The binder covers a patch of strands and adjoining loops on a TNase-like domain-containing protein from Hyphomicrobiales. The strands present valines, an isoleucine and a tryptophan, while the loops mix glycines with acidic, polar and hydrophobic residues.

Target sequence: MFRTPPFAVRFPSPMPAALAAVLACAGVAHARDEISGPVAATVVRVIDGDTFVAEAHVWPGETVRVSVRIRGIDAPELHSRCGEERVAAAVARDALAALLEGQAVTISNVGGGKYYGRVLADVETSAGGVAPAMLSRDLVRRYSGGRRQPYCG

The binder is a 94-residue helical minibinder that meets this surface mainly through helices 1 and 4.

Starting sequence: SQEEAARRAFLLFLGLYQLRDNADREPEAVRVRKIRRLLRYFRARPDAVRAMKPGDLRAIRNQTRRRVAGAPGPADRAAFRELLAAVEAEVAAQ

Folding the sequences together gives this model.
Amino acid sequence: MFRTPPFAVRFPSPMPAALAAVLACAGVAHARDEISGPVAATVVRVIDGDTFVAEAHVWPGETVRVSVRIRGIDAPELHSRCGEERVAAAVARDALAALLEGQAVTISNVGGGKYYGRVLADVETSAGGVAPAMLSRDLVRRYSGGRRQPYCG
Amino acid sequence: SQEEAARRAFLLFLGLYQLRDNADREPEAVRVRKIRRLLRYFRARPDAVRAMKPGDLRAIRNQTRRRVAGAPGPADRAAFRELLAAVEAEVAAQ
Repeated sequence: MFRTPPFAVRFPSPMPAALAAVLACAGVAHARDEISGPVAATVVRVIDGDTFVAEAHVWPGETVRVSVRIRGIDAPELHSRCGEERVAAAVARDALAALLEGQAVTISNVGGGKYYGRVLADVETSAGGVAPAMLSRDLVRRYSGGRRQPYCG
Repeated sequence: SQEEAARRAFLLFLGLYQLRDNADREPEAVRVRKIRRLLRYFRARPDAVRAMKPGDLRAIRNQTRRRVAGAPGPADRAAFRELLAAVEAEVAAQ
């Protein structure tokens, strides 16, 4: 006949490995993994109210194509299921296109975006910062990271 | 010049991101050739690399380290390690 002990003493678990990984990632996530620029660029096309495609002038006679998300703003989504958001998105996109039309642009403080295929940068024209211009027109929302505010509802 | 340094830092940084983003879309030989092109690019103008702001050079180093850690295969990793060694030598020299 085997006997079962009445109680088992449990020791506290060691600190989870996830905490150590979070600390390491936090250091990397806060890294200033940005290049300062400025780099001159030519606008190829506007995608939406906070993103455009540019050709950056890196060497004489050579350009590099890059998708640029404008730091500090969040535009309404062109493909939202909400019709009001789709309308606002088209207005924001057209306003950005008008701001950038015929303008030399410079991009600076260039970092990796959360979305593959684009960089995050400050953008200026001869008329000044593009993010402030879009914000002053109430066409986009301020955004510094984290959860996006819903446009509809 | 400062302008040449800035343009070179931008191209290197952007190239590292594009290699990340296109890793699943290109065969190994194409990826490795692109990595080695970045290394040749880094080495082609030592004067421009010496003129890079220390923060820009560190950003390139950090991104290259991430490419080593996330390399799709051994040939990619070996090529990124060669680039990383060159970049780290310049960081140490500054």

All structures and outcomes here come from computational predictions of the interface, not from measurements. Each round makes one mutation in the template, meaning the best design so far, and is judged against it.

Phe13, in binder helix 1, lies against the target's Asp33, Ile35 and Gly111. What does Phe13Lys do?

Predicted binding is far weaker, and the binder can no longer be placed reliably. Burying a charge where a hydrophobic ring sat is probably costly. Phe13 stays.

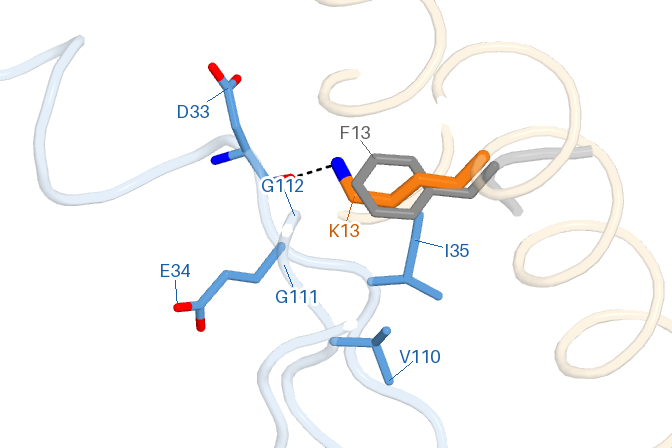
Phe13Lys, with the old side chain in gray, the new one in orange, and target residues including Asp33, Ile35 and Gly111 in blue. Each close-up shows one of several predicted models, with close polar atoms joined by dashes; the text follows the consensus of the predictions, so the two can differ.

In helix 4, Ala59 touches target Asp33. How does the bulkier Ala59Ile fare?

The modelled interaction is about the same, so alanine remains. Isoleucine also reaches target Glu34 and Ile35, but contacts elsewhere come and go, perhaps cancelling any benefit.

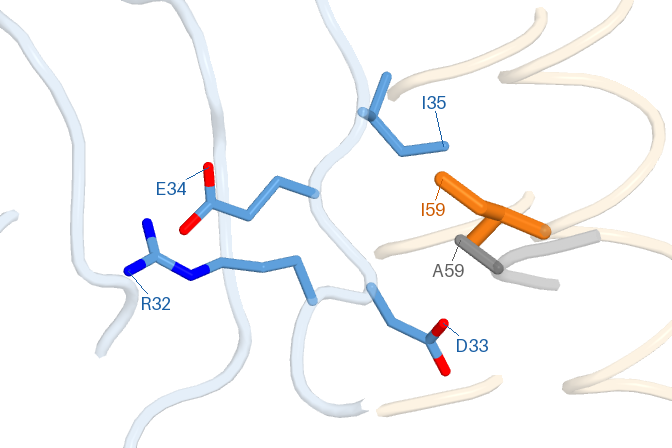
Ala59Ile beside target Asp33, Glu34 and Ile35.

Phe10 of helix 1 nestles among target Val39, Ala56, Val58, Ile107 and Val110. What follows from Phe10His?

This variant is predicted to bind more weakly and is set aside. Histidine meets target Ile35 and hydrogen-bonds to the Gly37 backbone, but loses Ala56, Val58 and Ile107. A smaller, polar ring seems ill suited to this hydrophobic cluster.

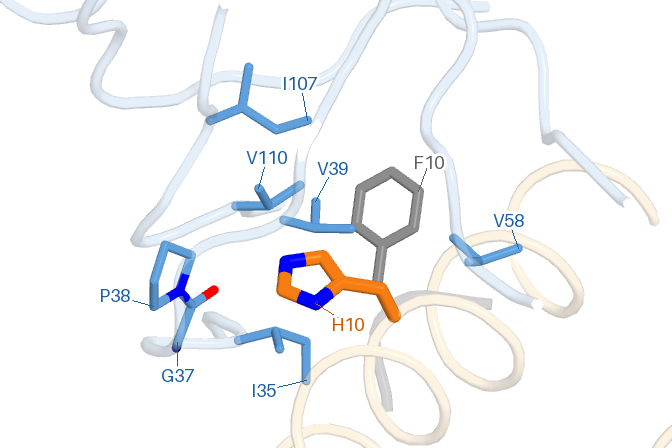
Phe10His among target Ile35, Gly37, Val39 and Val110.

Its neighbor Ala9 rests on target Ile35. What happens with Ala9Gln?

The calculation strongly disfavors it, and the template stands. Glutamine still touches Ile35, while binder Ala6 loses target Gly37 and binder Phe13 loses target Asp33. The longer side chain may wedge the helix away, though these small shifts hardly explain so large a drop.

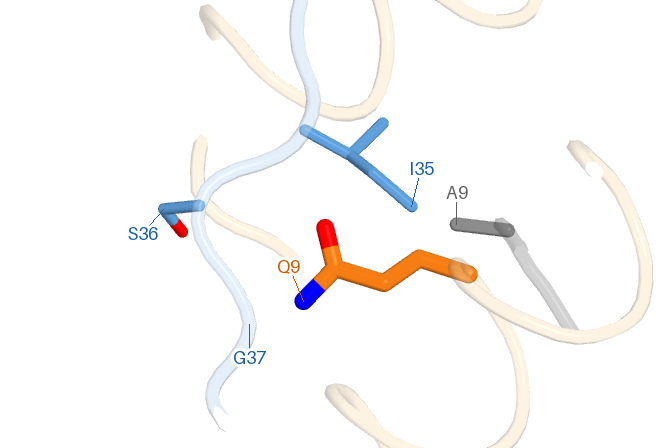
Ala9Gln near target Ile35, Ser36 and Gly37.

Asn62, in helix 4, touches and hydrogen-bonds to target Asp33. How does Asn62Glu compare?

It is a poorer predicted binder and is dropped. Glutamate finds no lasting partner on the target, probably because it cannot donate that hydrogen bond and is repelled by the aspartate.

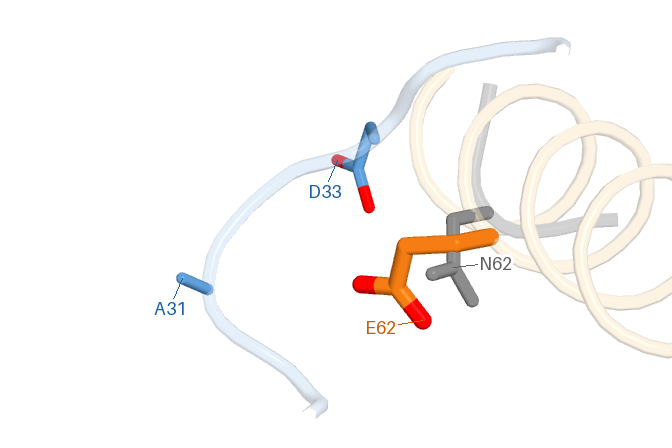
Asn62Glu with target Ala31 and Asp33.

On the same helix, Asp56 leans on target Ile35 and hydrogen-bonds to the backbone and side chain of Ser36. What is the effect of Asp56Ser?

The modelled interaction gets weaker, so aspartate is retained. Serine makes the same contacts, but binder Lys53 loses its hydrogen bond to target Ser36. In this template, the negative charge may help position that lysine.

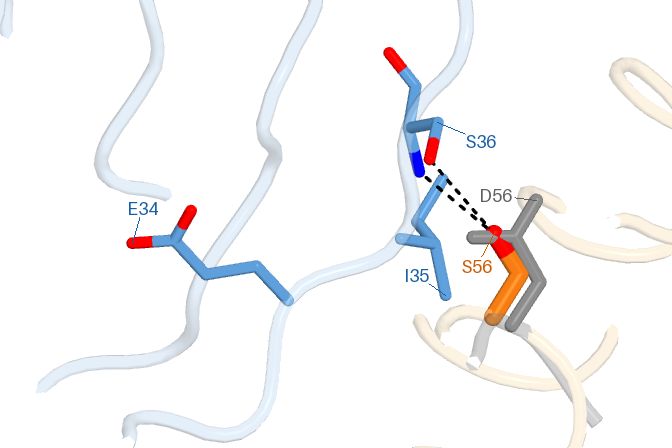
Asp56Ser beside target Glu34, Ile35 and Ser36.

Tyr17, in helix 1, sits against target Gly112. Where does Tyr17Leu lead?

The variant is predicted to bind more tightly and becomes the template. Leucine touches the same glycine, so the contacts leave the gain unexplained. A compact aliphatic group may simply fit this loop more easily.

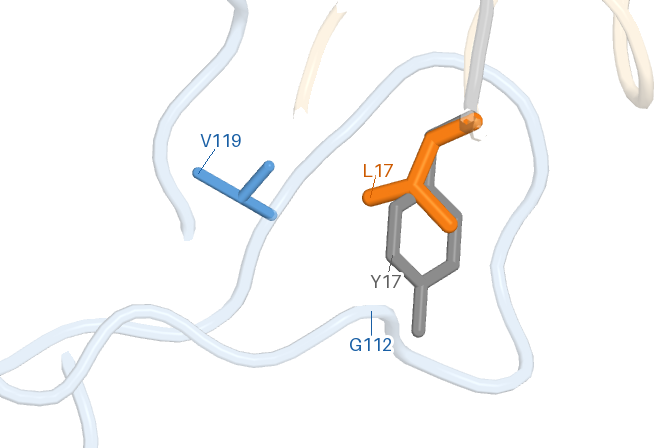
Tyr17Leu near target Gly112 and Val119, with the old binder overlaid on the new pose.

Early in helix 1, Ala6 now only grazes target Gly37, Pro38 and Val39. What comes of Ala6Asn?

Predicted binding is stronger, and the mutation is carried forward. Asparagine hydrogen-bonds to the backbone of Gly37 and Pro38, and binder Lys53 also bonds to the Gly37 backbone, although binder Phe10 loses target Val58. The amide likely satisfies exposed backbone groups that a methyl cannot.

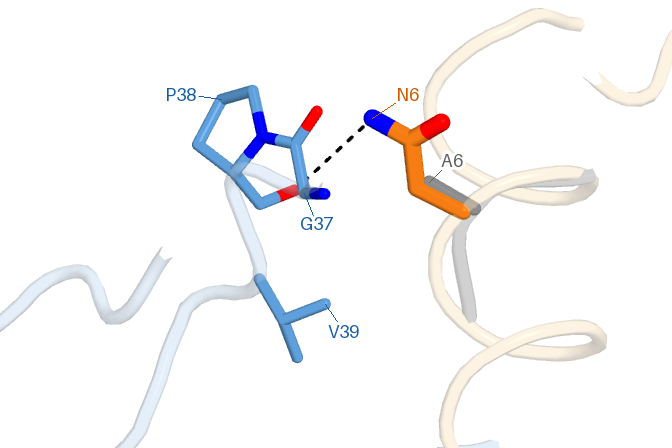
Ala6Asn alongside target Gly37, Pro38 and Val39.

Binder Ala59 still contacts target Asp33. How does this template respond to Ala59Val?

Predicted binding hardly moves, and alanine stays. Like isoleucine, valine adds target Glu34 and Ile35, suggesting that extra hydrophobic bulk earns little on this acidic stretch.

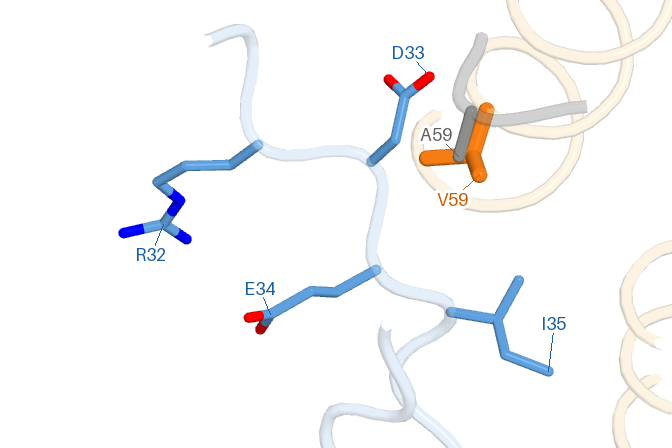
Ala59Val next to target Asp33, Glu34 and Ile35.

Binder Asp56 continues to touch target Ile35 and hydrogen-bond to Ser36. What about Asp56Val?

This is a much poorer predicted binder, with no dependable binding arrangement, and it is discarded. Unlike aspartate or serine, valine has no side-chain group for hydrogen bonding, which probably leaves Ser36 without its partner.

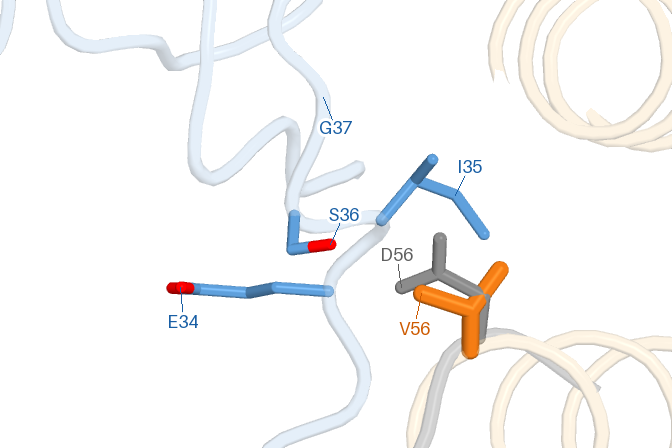
Asp56Val near target Ile35 and Ser36, with the variant superimposed on the earlier design's pose.

Leu14, in helix 1, meets target strand residues Val64 and Val66. What does Leu14Val bring?

The modelled interaction gets stronger, and Val14 joins the template. It keeps both contacts, while binder Arg8 picks up target Trp59 and binder Phe10 trades target Ile107 for Ile35 and Val64. A shorter side chain may let the helix settle better against the strands.

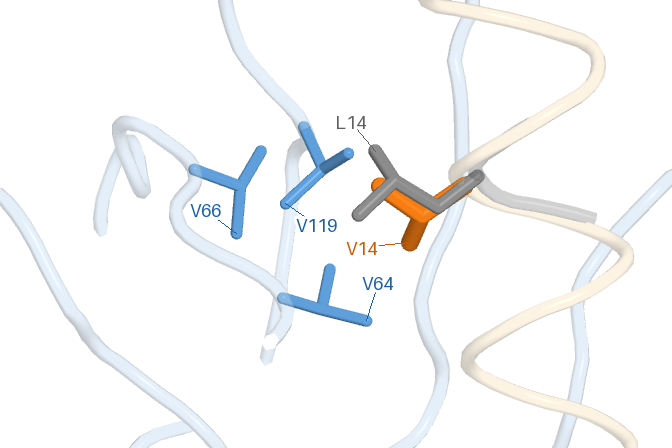
Leu14Val facing target Val64, Val66 and Val119.

With binder Asp56 still engaging target Ile35 and Ser36, how does Asp56Ser fare in the present template?

This time predicted binding is essentially unchanged, and aspartate stays. As before, serine preserves the local contacts and binder Lys53 loses its bond to target Ser36. The mutations adopted since may make that bond less important.

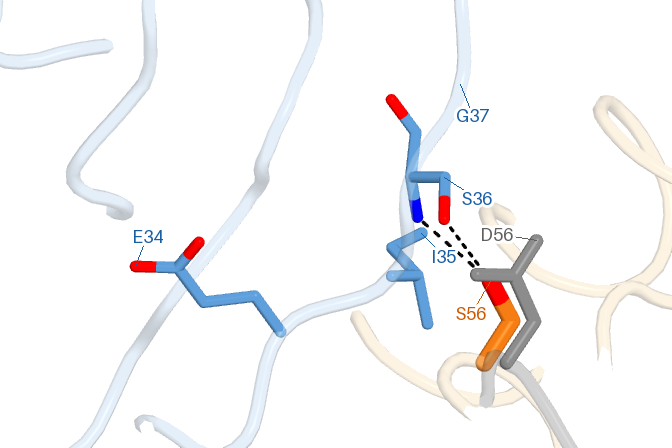
Asp56Ser with target Ile35, Ser36 and Gly37.

Binder Leu17 rests against target Gly112. What results from Leu17Arg?

The two are about equal as predicted binders, so leucine is kept. Arginine retains Gly112 and hydrogen-bonds to the backbone of target Gly113, Tyr115 and Arg118. The cost of desolvating its charge, and contacts lost by binder Arg7 and Leu11, may offset these bonds.

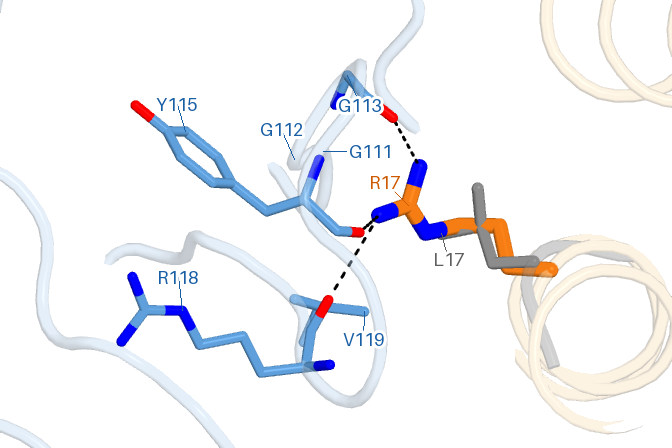
Leu17Arg among target Gly112, Gly113, Tyr115 and Arg118.

Leu11, in helix 1, touches target Val58, Trp59, Glu62 and Val64. How does Leu11Phe perform?

The calculation shows no real preference, and the template is unchanged. Phenylalanine keeps all these partners except Val58, so the site appears to accept either hydrophobic shape.

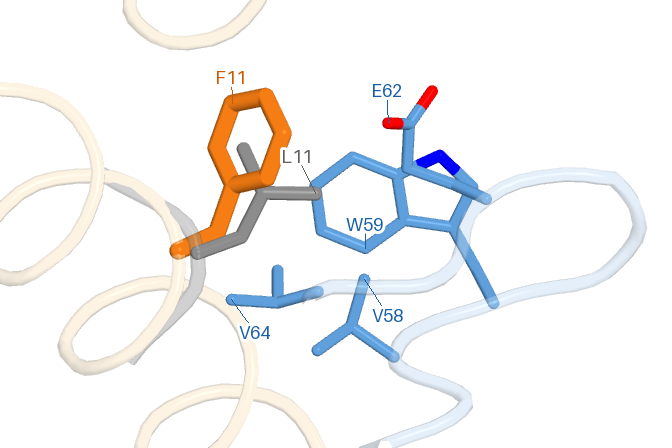
Leu11Phe against target Val58, Trp59, Glu62 and Val64.

Arg66 of helix 4 forms a salt bridge with target Asp33. What does Arg66Thr change?

Predicted binding stays about level, and arginine remains. Threonine gives up the bridge and merely brushes target Cys25. The ion pair may be worth little because water competes for both charges.

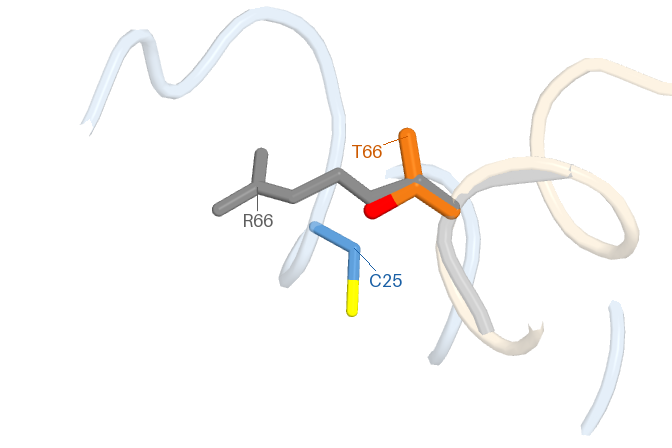
Arg66Thr and target Cys25, with the old binder overlaid on the new pose.

Binder Ala9 now makes only glancing contact with target Ile35. How does Ala9Ser turn out?

The modelled interaction is much the same, and alanine is retained. Serine sits against Ile35 and is presumably small enough to fit where glutamine is disfavored.

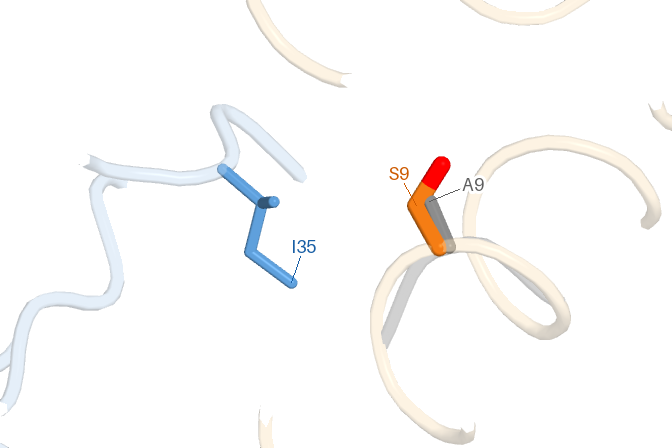
Ala9Ser beside target Ile35.

Lys53, in a binder loop, hydrogen-bonds to target Ser36 and the Gly37 backbone. What is the outcome of Lys53Asn?

The variant is predicted to bind about as tightly, and lysine stays. Asparagine loses both bonds and scarcely reaches Ser36, which suggests that they contribute little in this template.

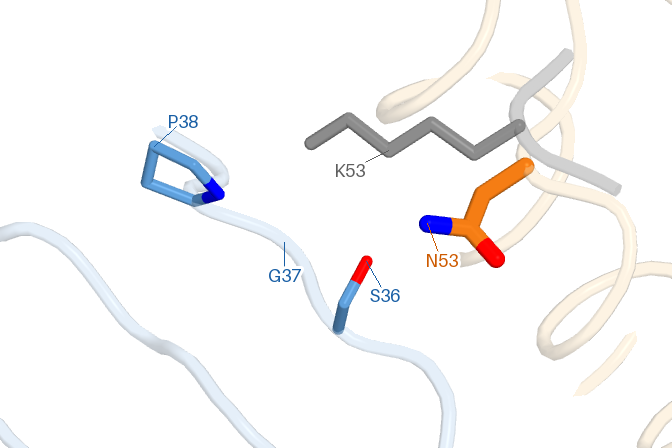
Lys53Asn near target Ser36, Gly37 and Pro38.

The best design of the series is Ala6Asn/Leu14Val/Tyr17Leu. It is predicted to bind far more tightly than the starting design, and its interface is modelled with confidence.

Final sequence: SQEEANRRAFLLFVGLLQLRDNADREPEAVRVRKIRRLLRYFRARPDAVRAMKPGDLRAIRNQTRRRVAGAPGPADRAAFRELLAAVEAEVAAQ

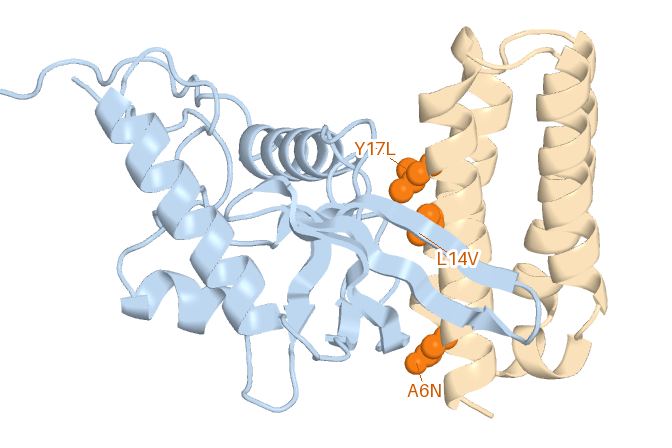
The final complex, with the target in pale blue, the binder in pale orange, and side chains that differ from the start as orange spheres.

Against this target, the predictions favor a hydrophobic face on binder helix 1. Phe10 and Phe13 cover the region around target Ile35 and Val110, and leucine or phenylalanine at position 11 lies by target Trp59. More bulk is not always preferred: valine outranks leucine at 14, and leucine outranks tyrosine at 17, where arginine does about as well as leucine. Position 9 is best kept small, as alanine or serine.

Around that face, the predictions favor polar partners for the target loop from Asp33 to Pro38. Binder Asn6 bonds to its backbone, Asn62 to target Asp33, and Asp56 to target Ser36, with serine an equal substitute at 56 only in the later template. Binder positions 53, 59 and 66 tolerate the mutations tried. The choices to avoid are polar or charged replacements for the two phenylalanines, a long side chain at 9, an acid at 62, and a side chain that cannot hydrogen-bond at 56.